Client: My target is a DUF86 domain-containing protein from Bacteria candidate phyla: MRVYFLEHIIESIEYIEENIGDATENDFYDDVPMQDAAIRRLQVIGEAVKNLPYEYREQHAEIEWRKASGMRDVIVHEYFTIDLQLVWNVIKNELPRFKNKLEELLRQ

My starting design is an 87-residue minibinder: DDEEDEDEDEDEEDEEEELEEEFDFLALRFLTLVALALASYYARRLKKKGGSKKEIIDFIRDIFNFYFGDLDDDDFLLFADIVLKAV

Co-folded model of the target and the binder:
Amino acid sequence: MRVYFLEHIIESIEYIEENIGDATENDFYDDVPMQDAAIRRLQVIGEAVKNLPYEYREQHAEIEWRKASGMRDVIVHEYFTIDLQLVWNVIKNELPRFKNKLEELLRQ
Amino acid sequence: DDEEDEDEDEDEEDEEEELEEEFDFLALRFLTLVALALASYYARRLKKKGGSKKEIIDFIRDIFNFYFGDLDDDDFLLFADIVLKAV
């Protein structure tokens, strides 16, 4: 069911936020167990998000075409370092942004 | 003098389609960033453990295939090039 699927993703995002807590970026860089836990949770969230178009739409053919276009747009036009800093930036900036959008969808 | 009302109905359908496209773009952007983050994180760890270049590239392909399915090799090479520069 679509509502349960969105709520599951939001809960996973909140879990990673709780695990990071008040850690600073330097705390994260120095804490390999924290890095490993965050990465494993991002895998769970990523898998769930990968299935979002299916759960939200009935047809997958258009979505597969958009994957190629969207991936290239991010790679070509995004300007940031692809390393541990990317992991931190996803956690601190992209996850909250994505969570807010998911919450908007639940209110529809 | 009420033709605008008919246009509003058509505009609402266009707005719903635009909102769905906006969400799809946001989700795809997020997936791409996650795939890059995962690939770079684990590829770097594999390299530190003495993984060969072939083993690293094979791992990057596994991540790419999981998130993007059967996109062509040009798309994979673009993805892999960015990840390898970070590793």

Where does it sit?

Consultant: Its first helix lies along a hydrophobic surface that includes target Ile45, Val49, Leu95 and Phe98, with charged residues around the rim. Its other helices reach target Met71 and Ile75. Every structure and binding effect here is computed, not measured.

Client: Taking that binder as the parent, do the swaps L26S and R44K improve binding, or are they a liability?

Consultant: Neither; they're predicted to be neutral. The smaller Ser26 keeps target Phe98 but loses Lys101, and Lys44 only grazes target Asp83. Those lost contacts seem dispensable.

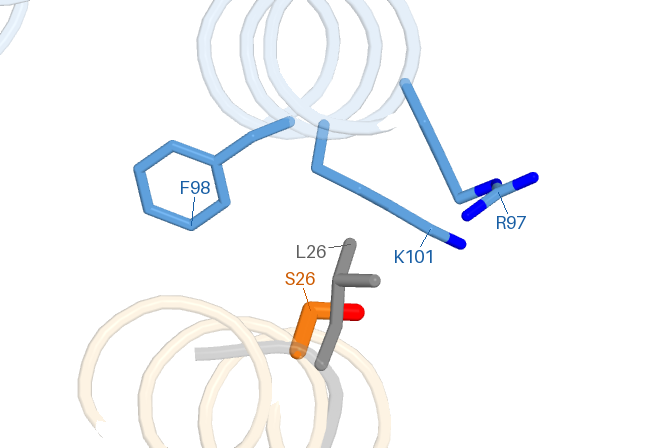
L26S is shown with target Arg97, Phe98 and Lys101, with the old side chain gray, the new one orange and target residues blue. Dashes in these pictures mark polar contacts in a single prediction; some don't hold up in repeat predictions, and the text doesn't count them.

Client: Would the R29K, R45K mutant hurt the binder's grip?

Consultant: No, predicted binding holds steady. Both swaps preserve positive charge. Lys29 keeps the salt bridge to target Glu94, though not Glu78, and Lys45 still pairs with target Asp36.

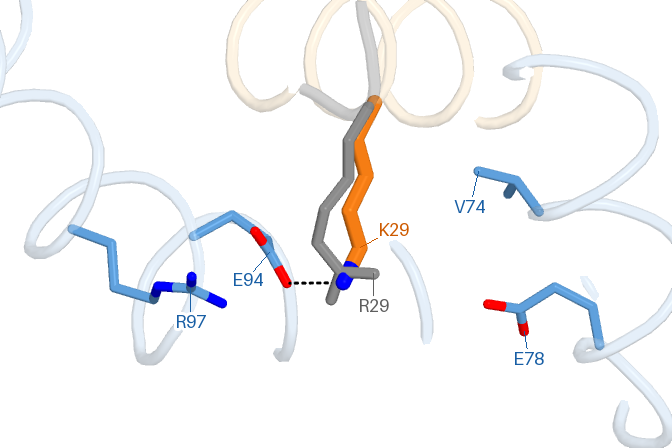
R29K is shown with target Val74, Glu78, Glu94 and Arg97.

Client: If you tried F23E, L33V and Y42F, what would you anticipate?

Consultant: A predicted decline. Phe23 rests against target Leu52, Phe98, Lys101, Leu102 and Leu105; Glu23 keeps only Leu105 and pairs with target Arg2. A charge probably suits that greasy patch poorly, but Val33 also withdraws from target Val74 and Glu94, so blame may be shared. Phe42 retains target Ile39.

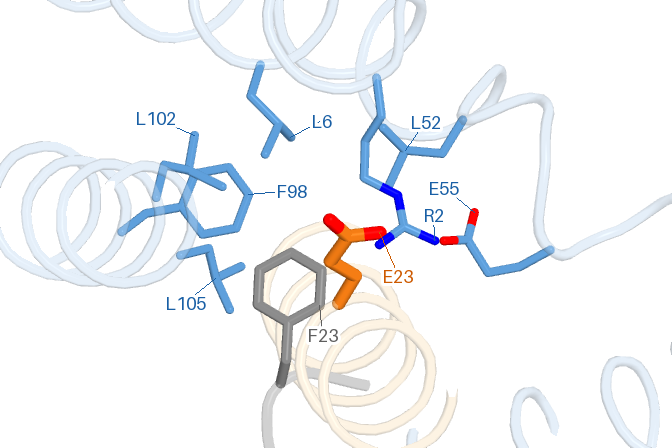
F23E is shown with target Arg2, Leu52, Phe98, Leu102 and Leu105.

Client: Should I prioritize F30H with R44Q?

Consultant: No, predicted binding falls sharply. His30 meets the same target residues as Phe30: Ile45, Val49, Leu95 and Phe98. The contacts alone don't explain the drop, but burying a polar ring there is plausibly costly. Gln44 also loosens its contact with target Asp83 and may contribute.

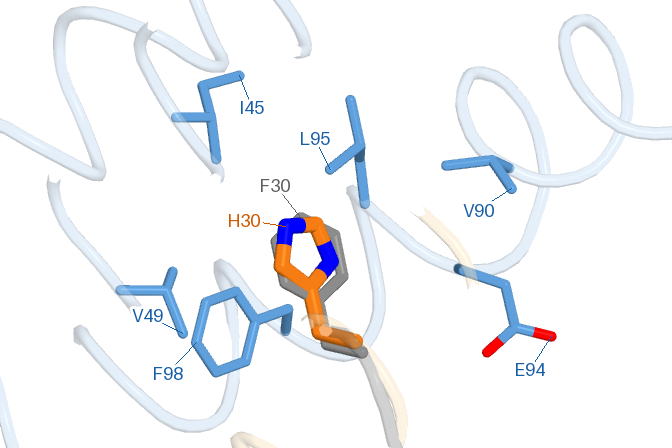
F30H is shown with target Ile45, Val49, Leu95 and Phe98.

Client: Are L28H, S40K and I82M likely to hurt the interaction?

Consultant: No, it's expected to stay the same. His28 loses target Gly70, while Lys40 exchanges target Ile82 for Asp83 and hydrogen bonds to the target backbone at Glu78 and Thr81. In the third helix, Met82 trades target Ile82 for Tyr79. Gains and losses may cancel.

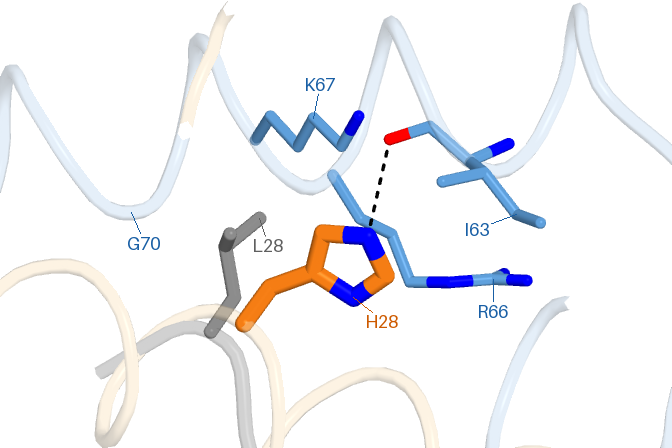
L28H is shown with target Arg66, Lys67 and Gly70.

Client: Do D2S, D75N and V87L help, or are they a liability?

Consultant: Neither, by prediction. Binder positions 2 and 87 make no lasting contact either way. Asn75 stays against target Met71 and replaces the salt bridge to target Arg72 with a hydrogen bond, so that charge looks optional.

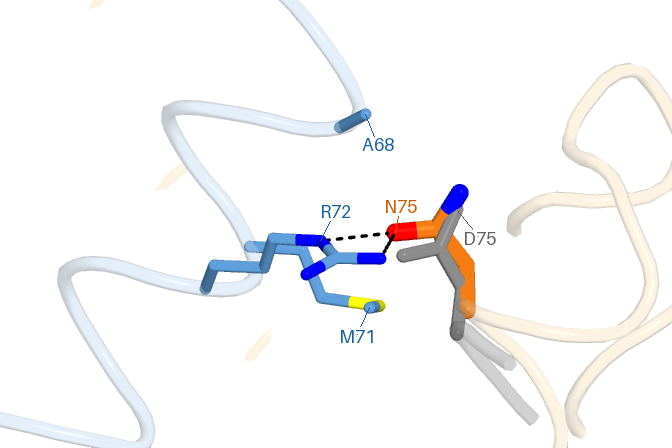
D75N is shown with target Ala68, Met71 and Arg72.

Client: Would E20D with R29M hurt the grip?

Consultant: Yes, it's predicted to weaken. Asp20 still pairs with target Arg57 but loses a backbone hydrogen bond. Met29 gives up target Val74 and the salt bridges to Glu78 and Glu94. Since lysine is tolerated there, I suspect the missing positive charge.

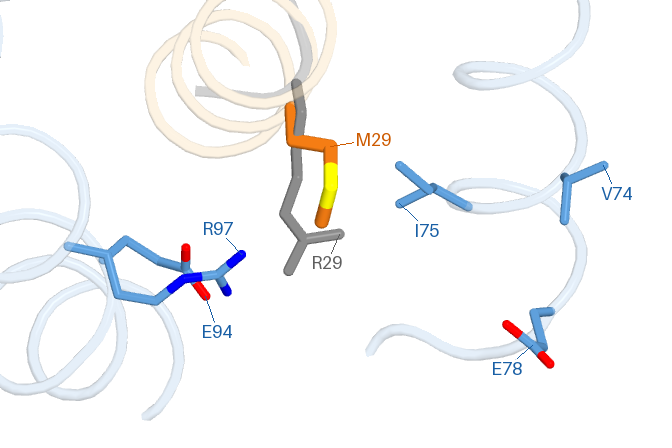
R29M is shown with target Val74, Glu78, Glu94 and Arg97.

Client: What would you anticipate from T32Y and L38Y?

Consultant: Essentially no change in modelled binding. The bulkier Tyr32 keeps target Met71 and trades Val74 for Arg72 and Ile75, while Tyr38 retains target Ile39 and Gln43. The binder shifts its seating, perhaps to accommodate the rings.

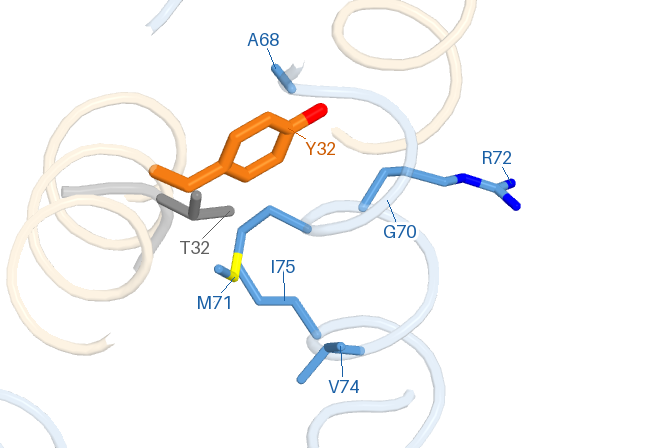
T32Y is shown with target Met71, Arg72, Val74 and Ile75.

Client: Should I prioritize L26Q, F64L and L71Q?

Consultant: No particular reason; predicted binding is unchanged. Gln26 exchanges target Phe98 for a hydrogen bond to target Arg97. Leu64, in the second helix, still covers target Met71, while Gln71, in a loop, largely lets go of target Lys67 and Ala68.

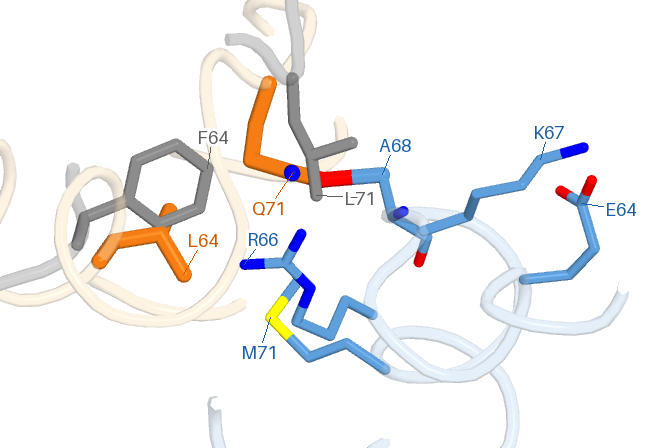
L71Q and F64L are shown with target Arg66, Lys67, Ala68 and Met71.

Client: Is L28A with R44K an improvement or a liability?

Consultant: Neither; it's computed as neutral. Ala28 keeps target Lys67 and Gly70 but loses Arg66, which binder Glu21, Asp24 and Phe25 now lean against, possibly compensating. Lys44 again only brushes target Asp83.

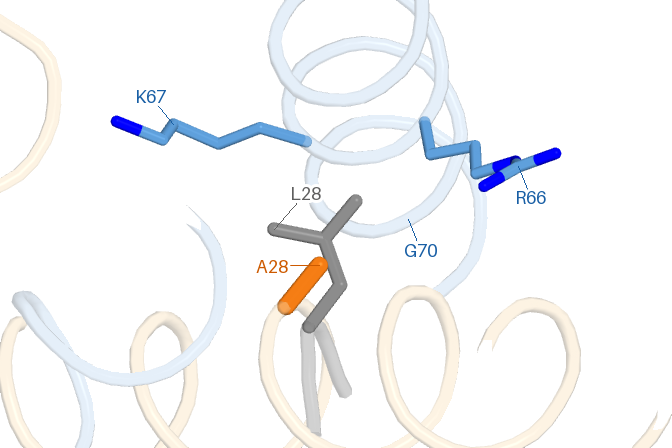
L28A is shown with target Arg66, Lys67 and Gly70.

Client: Would E15R with L28I hurt the grip?

Consultant: No, it's predicted to improve, and this mutant becomes the parent. The contacts offer no clear reason: binder position 15 has no stable partner before or after, and Ile28 meets target Arg66, Lys67 and Gly70 just as leucine does. Nearby, binder Glu21 and Asp24 settle against target Arg66, but that also happens in the neutral L28A mutant.

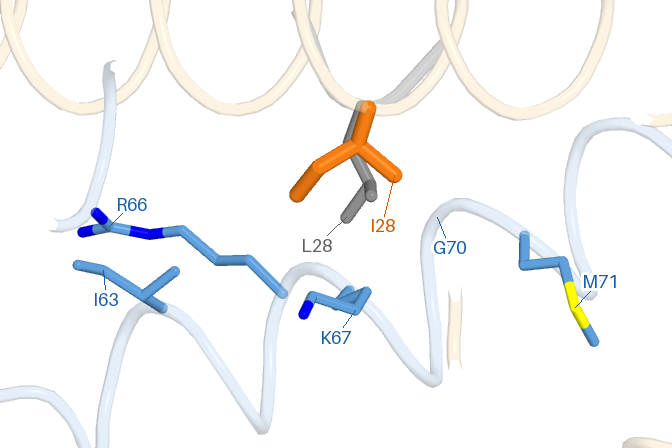
L28I is shown with target Arg66, Lys67 and Gly70.

Client: On this parent, what would you expect from Y41R and R44Q?

Consultant: A decline in predicted binding. Arg41 gains a salt bridge to target Asp36 and a hydrogen bond to Gln35, but loses the tyrosine's contact with target Leu84. Gln44 loses target Asp83 and a hydrogen bond to the backbone of target Ile82. The new polar bonds apparently don't repay the losses.

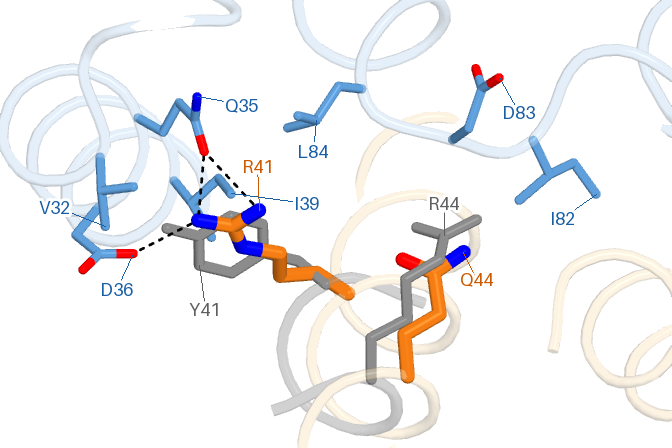
Y41R and R44Q are shown with target Gln35, Asp36, Ile39, Ile82, Asp83 and Leu84.

Client: Should I prioritize I28Q, F30V and A86F?

Consultant: No, modelled binding falls. Val30 keeps target Phe98 but no longer reaches Ile45, Val49 or Leu95, probably leaving that pocket underfilled. Gln28 retains only target Lys67, and the salt bridges from binder Glu20 and Glu21 disappear. Phe86 adds target Tyr79 and Phe80 without rescuing the mutant.

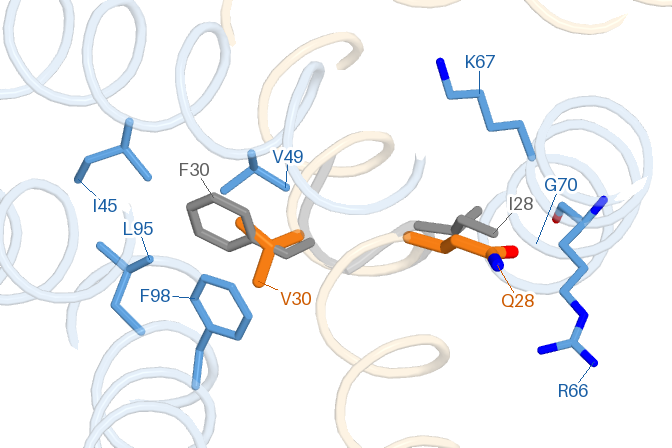
F30V and I28Q are shown with target Ile45, Val49, Arg66, Lys67, Leu95 and Phe98.

Client: Could you tell me whether F23V, V34I and A37I are likely to hurt?

Consultant: No, they're predicted to help, and all three pass into the parent. Ile34 now rests on target Leu42, which valine hardly reaches, and Ile37 adds target Val87 to Leu86. Val23 gives up target Pro53 and Phe98 but keeps Leu52, Lys101 and Leu105. Fuller hydrophobic packing by the isoleucines is a plausible cause, though no swap is tested alone.

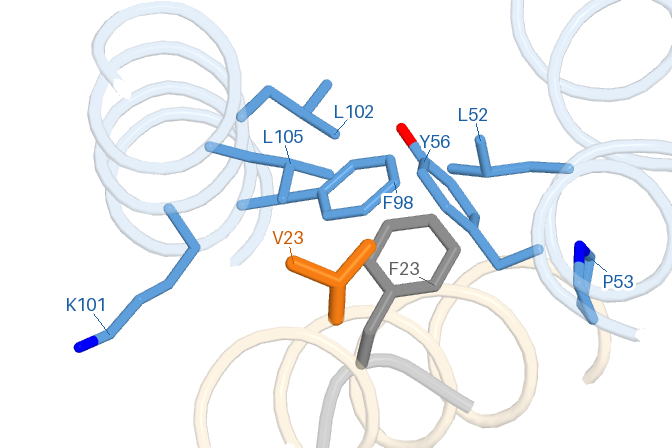
F23V is shown with target Leu52, Pro53, Phe98, Lys101 and Leu105.

Client: Do D24E, F66K and D75F improve binding, or are they a liability?

Consultant: Neither; the prediction is neutral. Glu24 preserves the salt bridges to target Arg57 and Arg66, and Lys66 on the binder forms one with target Glu47. Perhaps offsetting that, binder Glu20 and Glu21 lose theirs, and Phe75 trades target Arg72 for Ala68.

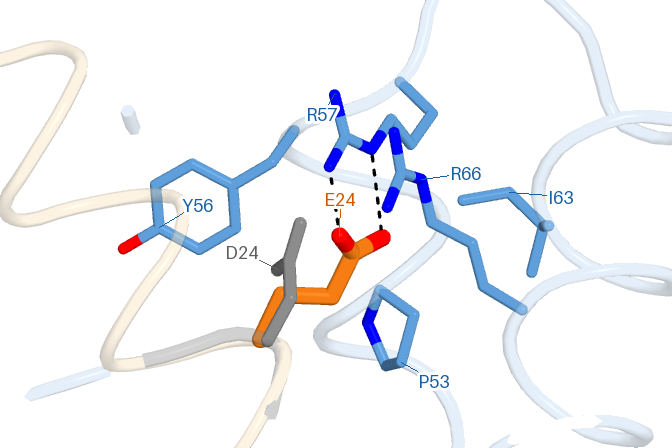
D24E is shown with target Pro53, Arg57 and Arg66.

Client: Would S40T with D75N hurt the grip?

Consultant: No, it's expected to hold steady. Thr40, with its extra methyl group, sits more snugly against target Ile82, and Asn75 again makes a hydrogen bond to target Arg72 in place of the salt bridge.

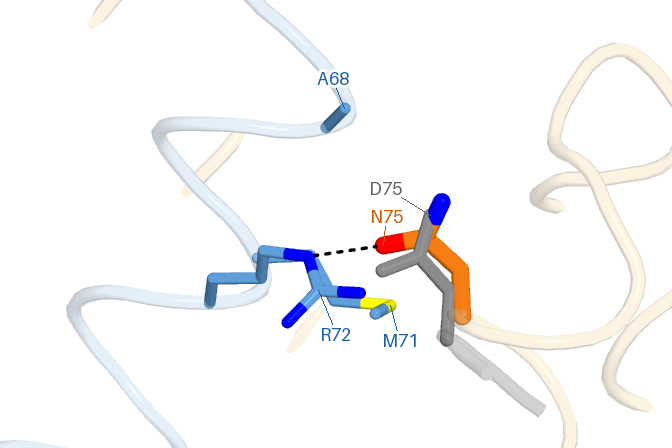
D75N is shown beside target Ala68, Met71 and Arg72.

Client: What would you anticipate from F25Y and L71Y?

Consultant: Essentially no predicted change. Neither ring at binder position 25 engages the target consistently, and Tyr71 loses target Ala68, again suggesting that this loop residue contributes little.

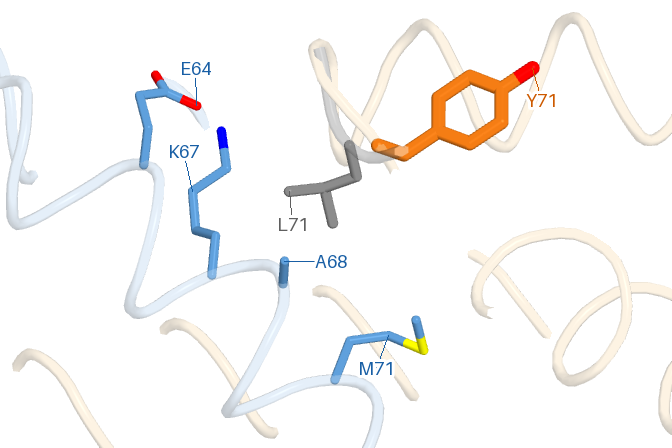
L71Y is shown with target Glu64, Lys67, Ala68 and Met71.

Client: Which design comes out best?

Consultant: The current parent, carrying E15R, F23V, L28I, V34I and A37I. Its interface is modelled with confidence, and it's predicted to bind better than the start: DDEEDEDEDEDEEDREEELEEEVDFLAIRFLTLIALILASYYARRLKKKGGSKKEIIDFIRDIFNFYFGDLDDDDFLLFADIVLKAV

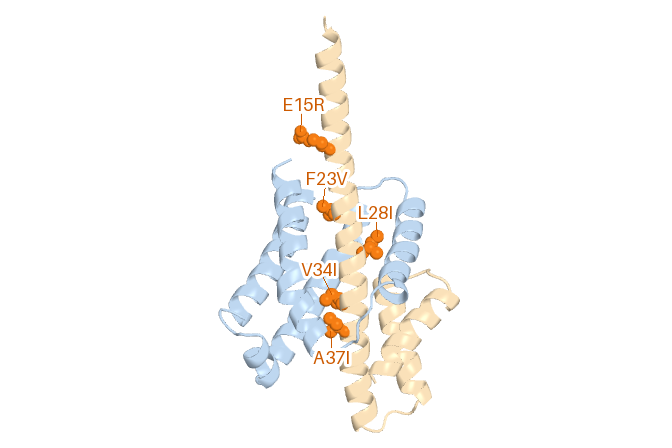
The final complex is shown with the target pale blue, the binder pale orange and the changed side chains as orange spheres.

Client: So what does this target want from a binder?

Consultant: The predictions favor a well-filled hydrophobic face on the first helix: Phe30 among target Ile45, Val49 and Leu95, Ile34 against target Leu42, and Ile37 against target Leu86 and Val87. Binder position 23 appears to need a nonpolar side chain, though not a ring. Position 28 tolerates several residues, with isoleucine in the best design. At the rim, they favor a positive residue at 29 facing target Glu94, while binder positions 26, 40, 71 and 75 look permissive.

They disfavor mutants with histidine or valine at 30, glutamate at 23, methionine at 29, or arginine at 41, and both mutants with glutamine at 44 fare worse. Every swap comes with others, so each of these preferences remains an inference.